Researcher: The target is a LAGLIDADG domain-containing homing endonuclease from a Chloroflexota bacterium, and the chain may be one domain of it. What makes this site a hard chemical problem?

Modeller: It asks for several things at once. Exposed tryptophans offer greasy, aromatic surface, nearby arginines favor acidic or polar partners, and a strand and its loops present backbone groups that need hydrogen bonds. A swap that serves one demand can starve another. Every structure and every binding result discussed here comes from computation, not from a laboratory measurement.

Researcher: These are the two chains, and the starting minibinder, 65 residues long, is the first baseline.
Target: MAEILDTDWAYAAGFVDGEGCIAIGRSFEPKRGRFYYSVQVVVSNRDRGVLDWMLGLWGGWIVASSRATLGTKARPTWNWRCPTGQSAIPFLRGVRPYLRIKVQQCDNALEMIELSRRSHRTLGPYRLPKDWLDEQEALYWKQREFNHRGTDEFVKKPMHSPRKIHKERSAEA
Starting binder: GQELTEDERDQLEDAESIEEQIRIGIEIAASYGIDIEMKVLPGFSLEDNLNDLFFFFDDVLPQLN

Here is the predicted structure of the unmutated complex.
Amino acid sequence: MAEILDTDWAYAAGFVDGEGCIAIGRSFEPKRGRFYYSVQVVVSNRDRGVLDWMLGLWGGWIVASSRATLGTKARPTWNWRCPTGQSAIPFLRGVRPYLRIKVQQCDNALEMIELSRRSHRTLGPYRLPKDWLDEQEALYWKQREFNHRGTDEFVKKPMHSPRKIHKERSAEA
Amino acid sequence: GQELTEDERDQLEDAESIEEQIRIGIEIAASYGIDIEMKVLPGFSLEDNLNDLFFFFDDVLPQLN
Repeated sequence: MAEILDTDWAYAAGFVDGEGCIAIGRSFEPKRGRFYYSVQVVVSNRDRGVLDWMLGLWGGWIVASSRATLGTKARPTWNWRCPTGQSAIPFLRGVRPYLRIKVQQCDNALEMIELSRRSHRTLGPYRLPKDWLDEQEALYWKQREFNHRGTDEFVKKPMHSPRKIHKERSAEA
Repeated sequence: GQELTEDERDQLEDAESIEEQIRIGIEIAASYGIDIEMKVLPGFSLEDNLNDLFFFFDDVLPQLN
């Protein structure tokens, strides 16, 4: 039973501001023919110990690539990734009072999670209303604006994916 | 960029449980040279961790060398 101190929250907030990213990702789901959105909080560092500390307090996962394709000189960089969805709320709310840089990204990410919570899910092919999907898409672009990643997303479009993009799936039978 | 094969996607989709999907996903990541260590806190949803993993395969993996 770990207690999370105000000093832990403040330290994590400073670390997120300096080394982290609060993003909203977008992925295509072929079975539903529409985009799916995910709040992503990621902290990168060459010091595994601080990321293990974050993993221990807030859960989630640590990711590293073991491939050294450019010779043997590179040290791995680890990523701590906070859980997404509802499970991200405790971390985001806890660090929020101490953030000084990524304040808007945090607020927008929390809004996305709340929107997803309130999104109606129905039986059959129309799991979400179109207006809720459009609202999620708007929050996605707003987060990219806060993170200054607008034009780079066209280069990363799903043309590297075998899936088709079907933006109006919820309105069709 | 790398993408999951159709067989790998089928393994994930056909798994018996969320726990098994996560285990299979971590093994698949390892085959691409990606080490994953996951911790699920009490009371948190395994589904959220699974959704993160799927998103990682769809968005992050294709951008790795």

Researcher: The first step is E13K/N51H/F55L. In the binder, E13 forms a salt bridge with the target's K31, N51 only grazes T84, and F55 lies against G25, R26, S27, S38 and Q40. Assume these swaps are introduced. Is binding predicted to drop?

Modeller: Yes, it's predicted to drop, so the baseline stays. K13 finds no steady partner, H51 reaches Y36, and L55 touches only S27 and Y36. Leucine is smaller than phenylalanine and probably covers less of the target, though the three swaps can't be separated.

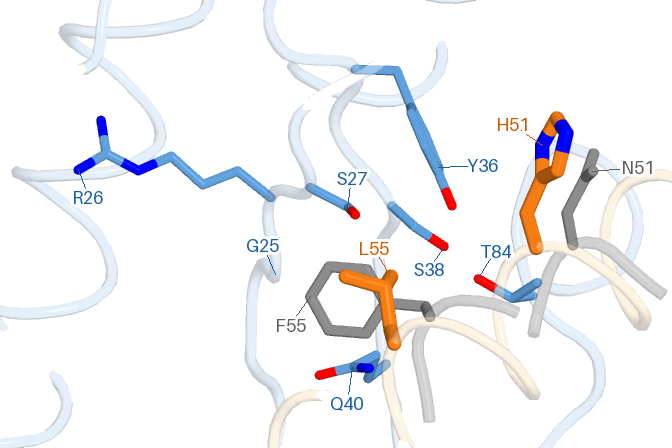
Close-up of F55L and N51H, with old side chains in gray, new ones in orange and target residues including G25, S27, Y36 and T84 in blue. Each close-up shows one of several predicted models, with close polar atoms joined by dashes; a bond that most other predictions lack is treated as absent in the text.

Researcher: Next, G33I/K39R/D48E. G33 pairs backbone to backbone with S66. K39 packs on L55, its side chain bonds to the backbone of G56, and its own backbone pairs with G60. D48 packs on T84 and S87 and hydrogen-bonds to S87, side chain and backbone. Would this variant bind less well than the baseline?

Modeller: Yes, far less well, by prediction, and the baseline is unchanged. The model settles on no reliable placement, so there are no new contacts to read. Isoleucine's bulk may be unwelcome where G33 meets S66, but any of the three could be responsible.

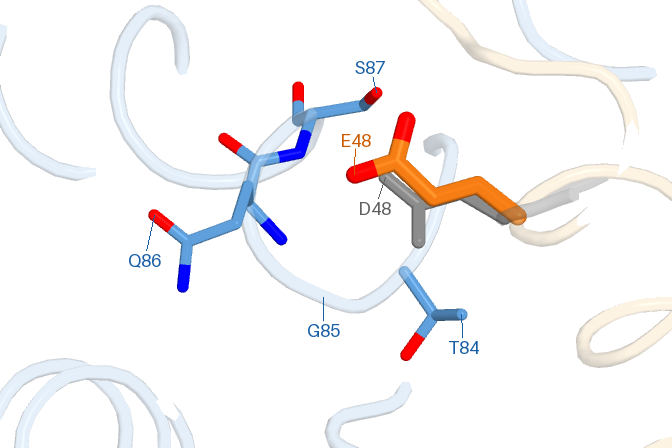
Close-up of D48E, laid onto the earlier design's pose, beside the target's T84, G85, Q86 and S87.

Researcher: Now S31D/D52L/F56V. S31 bonds through its backbone to R67, D52 packs on W61 and T84 and bonds to T84's backbone, and F56 packs on W61 and V63. Does this raise, lower or preserve binding?

Modeller: It lowers it, according to the model, and the baseline holds. D31 has no steady contact, L52 still packs on W61 and T84 but makes no hydrogen bond, and V56 keeps only W61. The whole pose shifts too, and E13 loses K31. Leucine's lack of a polar group at 52 is a plausible part of the cost, not an isolated one.

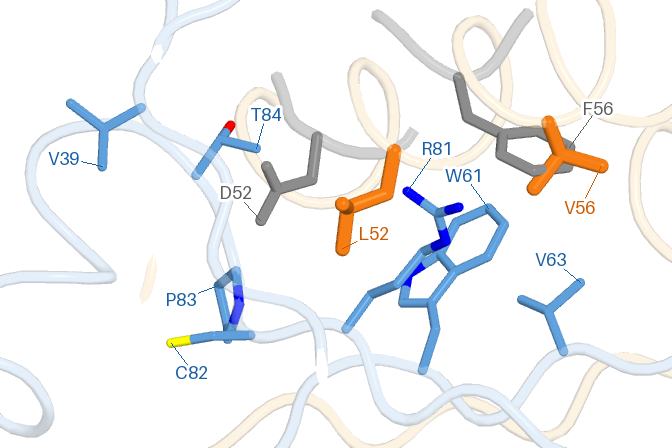
Close-up of D52L and F56V near the target's W61, V63, R81 and T84.

Researcher: The next step is E13A/K39T/D48K, on the same baseline. That touches the E13 bridge to K31, K39's contacts with L55, G56 and G60, and D48's with T84 and S87. Is binding predicted to drop?

Modeller: Yes, and by a large margin, so nothing is carried forward. Again no placement is trustworthy. Threonine is much shorter than lysine and probably can't cover the same ground at 39, but the swaps arrive together.

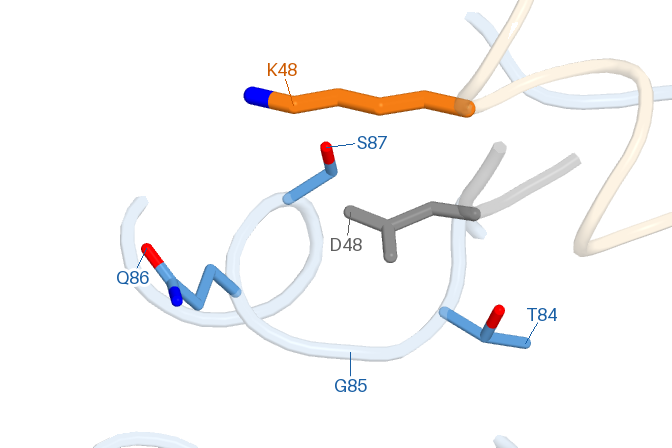
Close-up of D48K with the target's T84, G85, Q86 and S87.

Researcher: A single swap this time: L41F. L41 packs on W58 and G59. Would the variant bind less well than the baseline?

Modeller: Yes, less well, the model predicts, and L41 stays. Yet F41 touches more of the target: M1 and L57 as well as W58 and G59. The contacts don't explain the loss; perhaps the larger ring simply fits poorly.

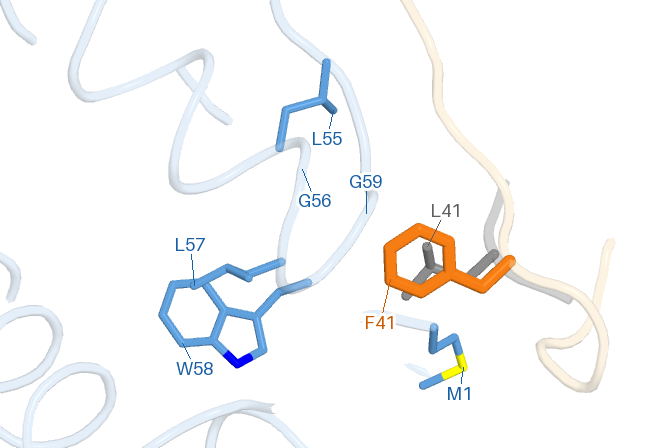
Close-up of L41F against the target's M1, L57, W58 and G59.

Researcher: Then D35E/K39E/F44L. D35 pairs backbone to backbone with A64, K39 holds L55, G56 and G60, and F44 sits on S87 and P90. Raise, lower or preserve?

Modeller: It lowers binding sharply in the prediction, and the baseline remains. No pose is firm enough to assign contacts. Reversing the charge at 39 may forfeit the lysine's bond to G56, though the other two swaps could contribute.

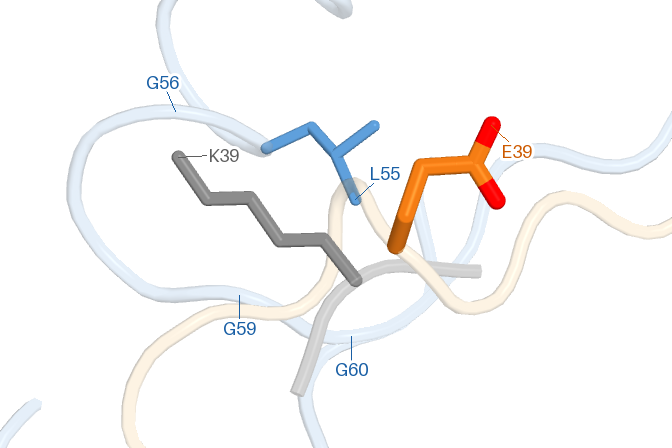
Close-up of K39E, laid onto the earlier design's pose, with the target's L55, G56, G59 and G60.

Researcher: Consider Y32F/D52V. Y32 only brushes R67, while D52 packs on W61 and T84 and bonds to T84's backbone. Is binding expected to fall?

Modeller: Yes, it's expected to fall, and the baseline is kept. The new contacts can't be read with confidence. Valine, like leucine, has no polar group to replace D52's hydrogen bond, which is a likely but unisolated reason.

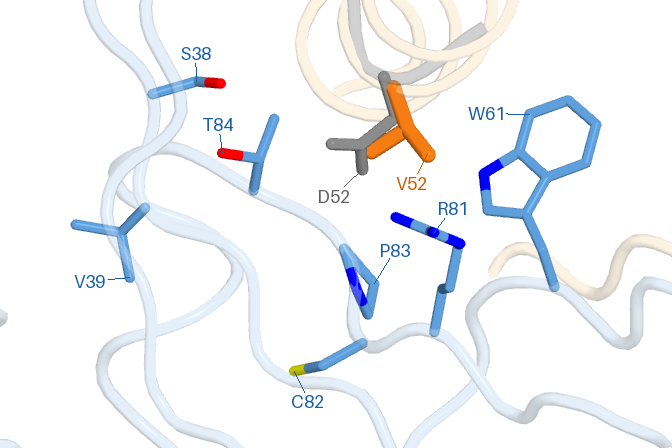
Close-up of D52V near the target's W61, R81, P83 and T84.

Researcher: Next is I36W/E37Y on the central strand. I36 packs on W61. E37 makes a salt bridge with R48, packs on L55 and pairs its backbone with I62, though it also lies near the like-charged D52 of the target. Would this pair bind less well than the baseline?

Modeller: Yes, far less well, on the model's estimate, so both old residues stay. No dependable placement emerges. Two large aromatic side chains in neighboring positions may be too bulky here, but the pair can't be untangled.

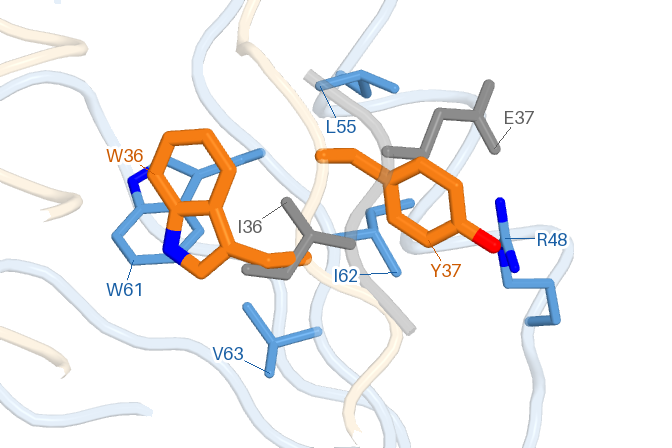
Close-up of I36W and E37Y, laid onto the earlier design's pose, with the target's R48, L55, W61 and I62.

Researcher: E37Q tests that second position alone, where E37 touches R48, L55 and I62. Does it raise, lower or preserve binding?

Modeller: It preserves it, by prediction, and the baseline keeps E37. Q37 hydrogen-bonds to R48 and still pairs with I62's backbone, but gives up the packing on L55. Glutamine is close to glutamate in size and still polar, which probably lets it stand in without the charge.

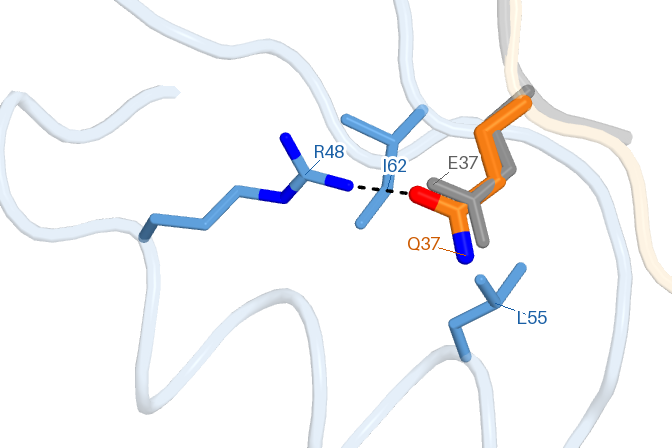
Close-up of E37Q with the target's R48, L55 and I62.

Researcher: Then L41S/F56I. L41 packs on W58 and G59, and F56 on W61 and V63. Is binding predicted to drop?

Modeller: No, it's predicted to stay level, so the baseline doesn't move. S41 bonds to the backbone of W58, and I56 packs on W61, V63 and R81. The pose shifts: F44 trades P90 for P83, and D48 loses its bond to S87's backbone. Serine's new polar contact may offset lost packing, but one swap could be masking the other.

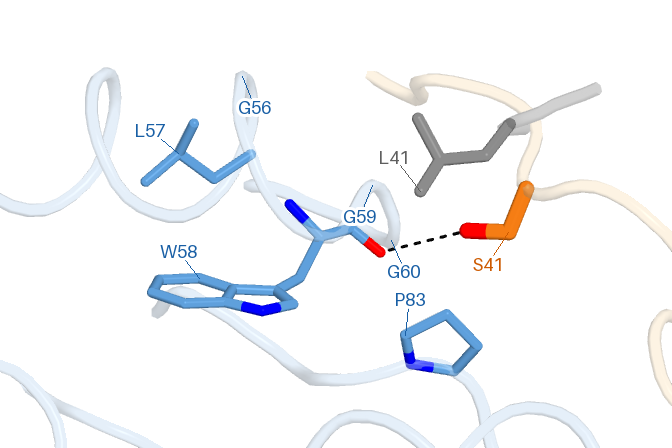
Close-up of L41S with the target's L57, W58, G59 and P83.

Researcher: What about E37I/K39N? E37 has its bridge to R48, its packing on L55 and its pairing with I62; K39 has L55, G56 and G60. Would it bind less well than the baseline?

Modeller: Yes, less well, in the model's view, and the baseline is retained. The placement is too uncertain to give contacts. Isoleucine offers R48 nothing polar, unlike glutamate or glutamine, and that may matter, though K39N clouds the reading.

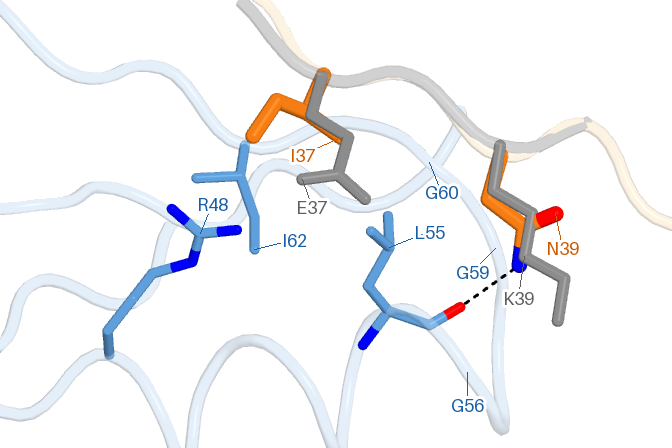
Close-up of E37I and K39N near the target's R48, L55, G56 and I62.

Researcher: And G33A/E37F, which changes G33's backbone pairing with S66 and E37's contacts with R48, L55 and I62? Raise, lower or preserve?

Modeller: It lowers predicted binding a great deal, and neither swap is kept. There is no reliable pose. Phenylalanine also lacks a polar group for R48, a probable contributor, but the share owed to G33A is unknown.

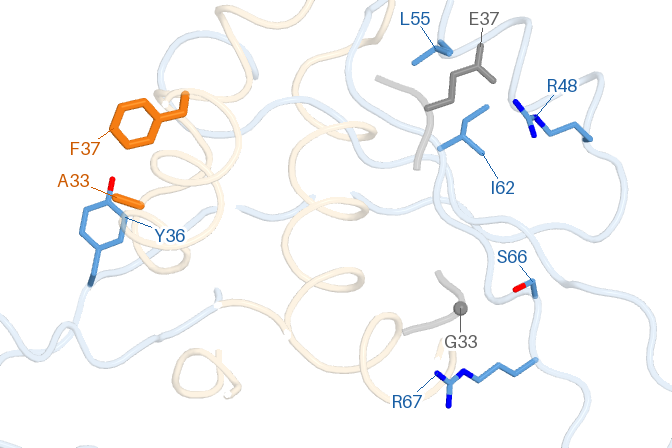
Close-up of G33A and E37F, laid onto the earlier design's pose, with the target's R48, L55, S66 and R67.

Researcher: Now D35E/D52S. D35 pairs its backbone with A64; D52 packs on W61 and T84 and bonds to T84's backbone. Is binding predicted to drop?

Modeller: No, it's predicted to rise, and this variant becomes the baseline. E35 keeps the pairing with A64. S52 keeps W61 and the bond to T84's backbone, losing only its packing on T84. Serine is small but still polar, which may suit the spot, though such similar contacts don't really account for the gain or divide it between the swaps.

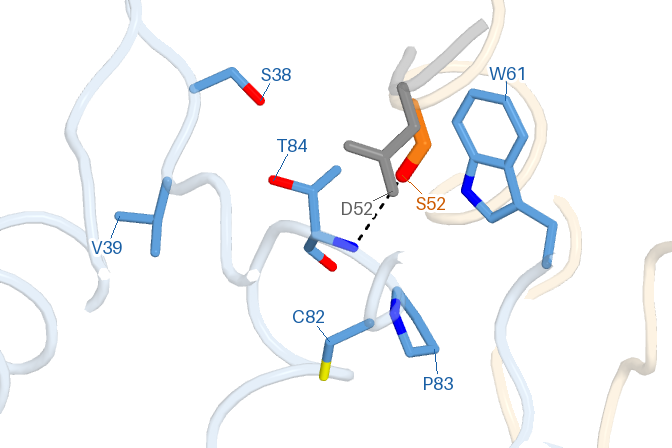
Close-up of D52S with the target's W61, C82, P83 and T84.

Researcher: On that new baseline comes F56Y. F56 now packs on W61, V63 and R81. Would the variant bind less well?

Modeller: No, it would bind better, the model predicts, and Y56 joins the baseline. It holds the same three residues. Around it, S52 now bonds to W61 instead of T84's backbone, and E35 loses its pairing with A64. Tyrosine probably helps by keeping the aromatic ring while adding a polar hydroxyl, and as a lone swap it earns the credit.

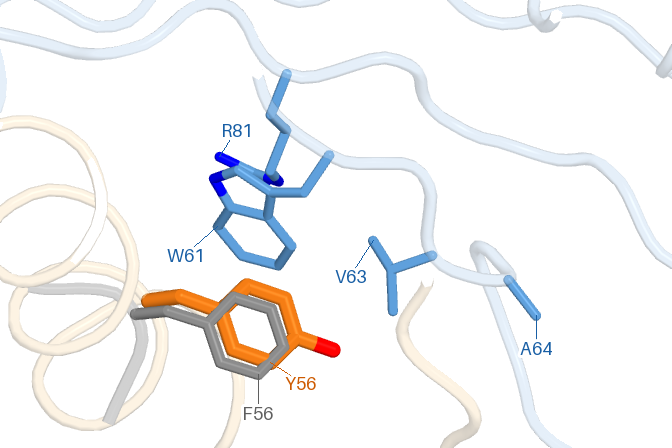
Close-up of F56Y with the target's W61, V63, A64 and R81.

Researcher: Next, Q2R/E6Q/I34V. Q2 grazes R67, E6 has no steady contact, and I34 grazes V63 and R67. Does this raise, lower or preserve binding?

Modeller: It lowers it, by prediction, so the baseline stands. R2 and Q6 touch nothing steadily, V34 grazes V63 and A64, and E35 regains its pairing with A64. The contacts don't explain the loss. Extra positive charge near R67 might, but that's tentative.

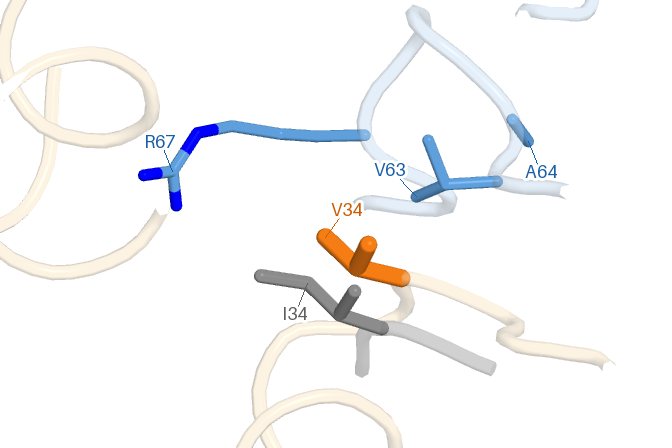
Close-up of I34V with the target's V63, A64 and R67.

Researcher: Then Q11R/S45P/D59N. Q11 has no steady contact, S45 skims S87, and D59 skims R26. Is binding expected to drop?

Modeller: No, it's expected to rise, and all three swaps enter the baseline. R11 still touches nothing, P45 still skims S87, and N59 hydrogen-bonds to S27. K39 also gains a bond to G56's backbone, while E13 loses K31 and F55 loses R26 and S27. The new polar contact at 59 is one plausible source of the gain, but the swaps aren't separated.

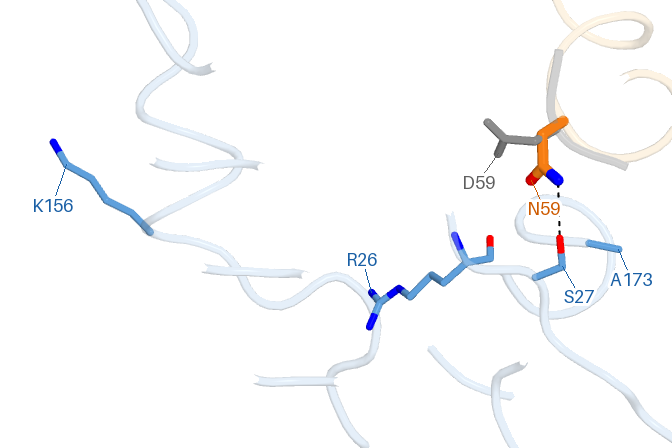
Close-up of D59N with the target's R26, S27, K156 and A173.

Researcher: R9Y is next, at a helix 1 position with no steady contact. Would it bind less well than this baseline?

Modeller: No, about as well, on the prediction, so R9 stays. Y9 packs on R163, but one added contact away from the main interface probably contributes little.

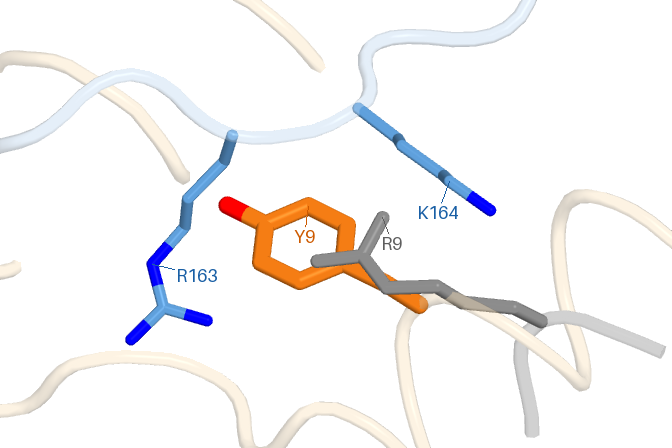
Close-up of R9Y with the target's R163 and K164.

Researcher: And E6Q/Q63F, where neither old residue has a steady contact? Raise, lower or preserve?

Modeller: It preserves predicted binding, and the baseline is unchanged. Neither Q6 nor F63 gains a steady contact, so there is probably little at the interface for them to alter.

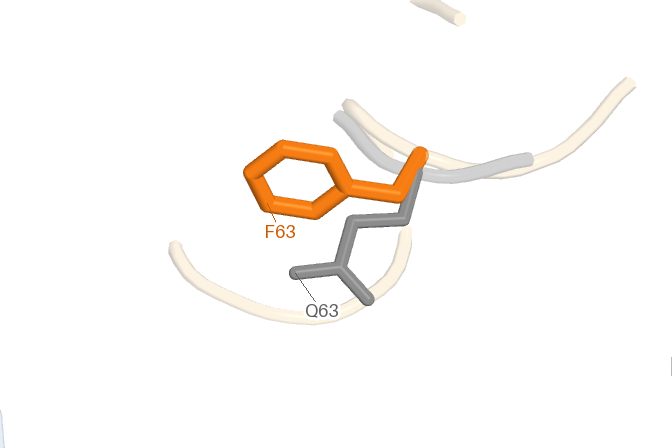
Close-up of Q63F, with no target residue close enough to be drawn.

Researcher: Now K39E/S52D. K39 packs on L55 and G56, bonds to G56's backbone and pairs with G60. S52 bonds to W61 and packs on W61 and T84. Is binding predicted to drop?

Modeller: Yes, very markedly, and the baseline stays. No confident placement results. Since aspartate sat at 52 in the starting design, suspicion falls more on the charge reversal at 39, but the two aren't tested apart.

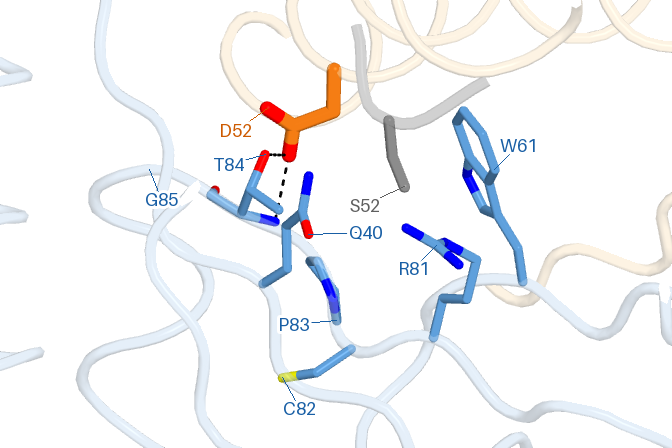
Close-up of S52D with the target's W61, R81, P83 and T84.

Researcher: Which design is best overall?

Modeller: The baseline set by Q11R/S45P/D59N, which also carries D35E, D52S and F56Y. It's predicted to bind far better than the starting design; whether it really binds is unknown.
Final binder: GQELTEDERDRLEDAESIEEQIRIGIEIAASYGIEIEMKVLPGFPLEDNLNSLFFYFDNVLPQLN

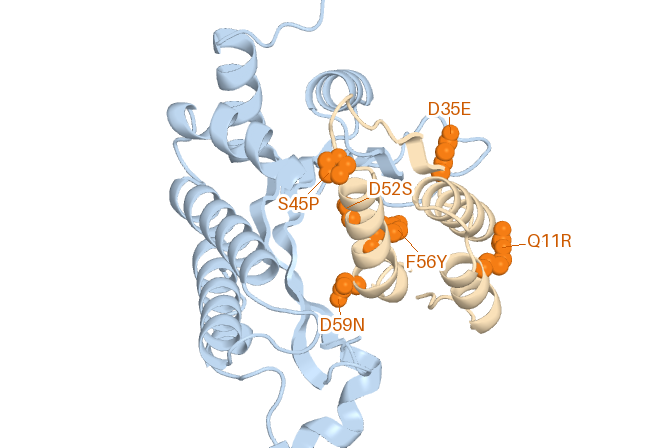
The whole final complex, with the target in pale blue, the binder in pale orange and the side chains that differ from the start as orange spheres.

Researcher: So what does this target want from a binder?

Modeller: The predictions favor an aromatic residue at 56, against W61, V63 and R81, with tyrosine the clearest gain. At 52, under W61 and T84, they favor something small and polar: serine came with a gain, leucine and valine with losses. Position 37 needs a polar side chain for R48. Glutamate and glutamine look equivalent, while tyrosine, isoleucine and phenylalanine all appeared in losing combinations.

Researcher: And the rest?

Modeller: Keep lysine at 39, where arginine, threonine, asparagine and glutamate all sat in losing sets, though never alone. Aspartate at 48, glycine at 33 and phenylalanine at 44 and 55 deserve the same caution, with the same doubt. I36 and M38 supply greasy packing on W61. Leucine suits 41 better than phenylalanine, so more contact isn't automatically better. Asparagine at 59 is promising but unisolated. Above all, avoid bulk or reversed charge where the binder meets the target's backbone, and expect little from positions such as 6, 9 and 63, outside the core interface.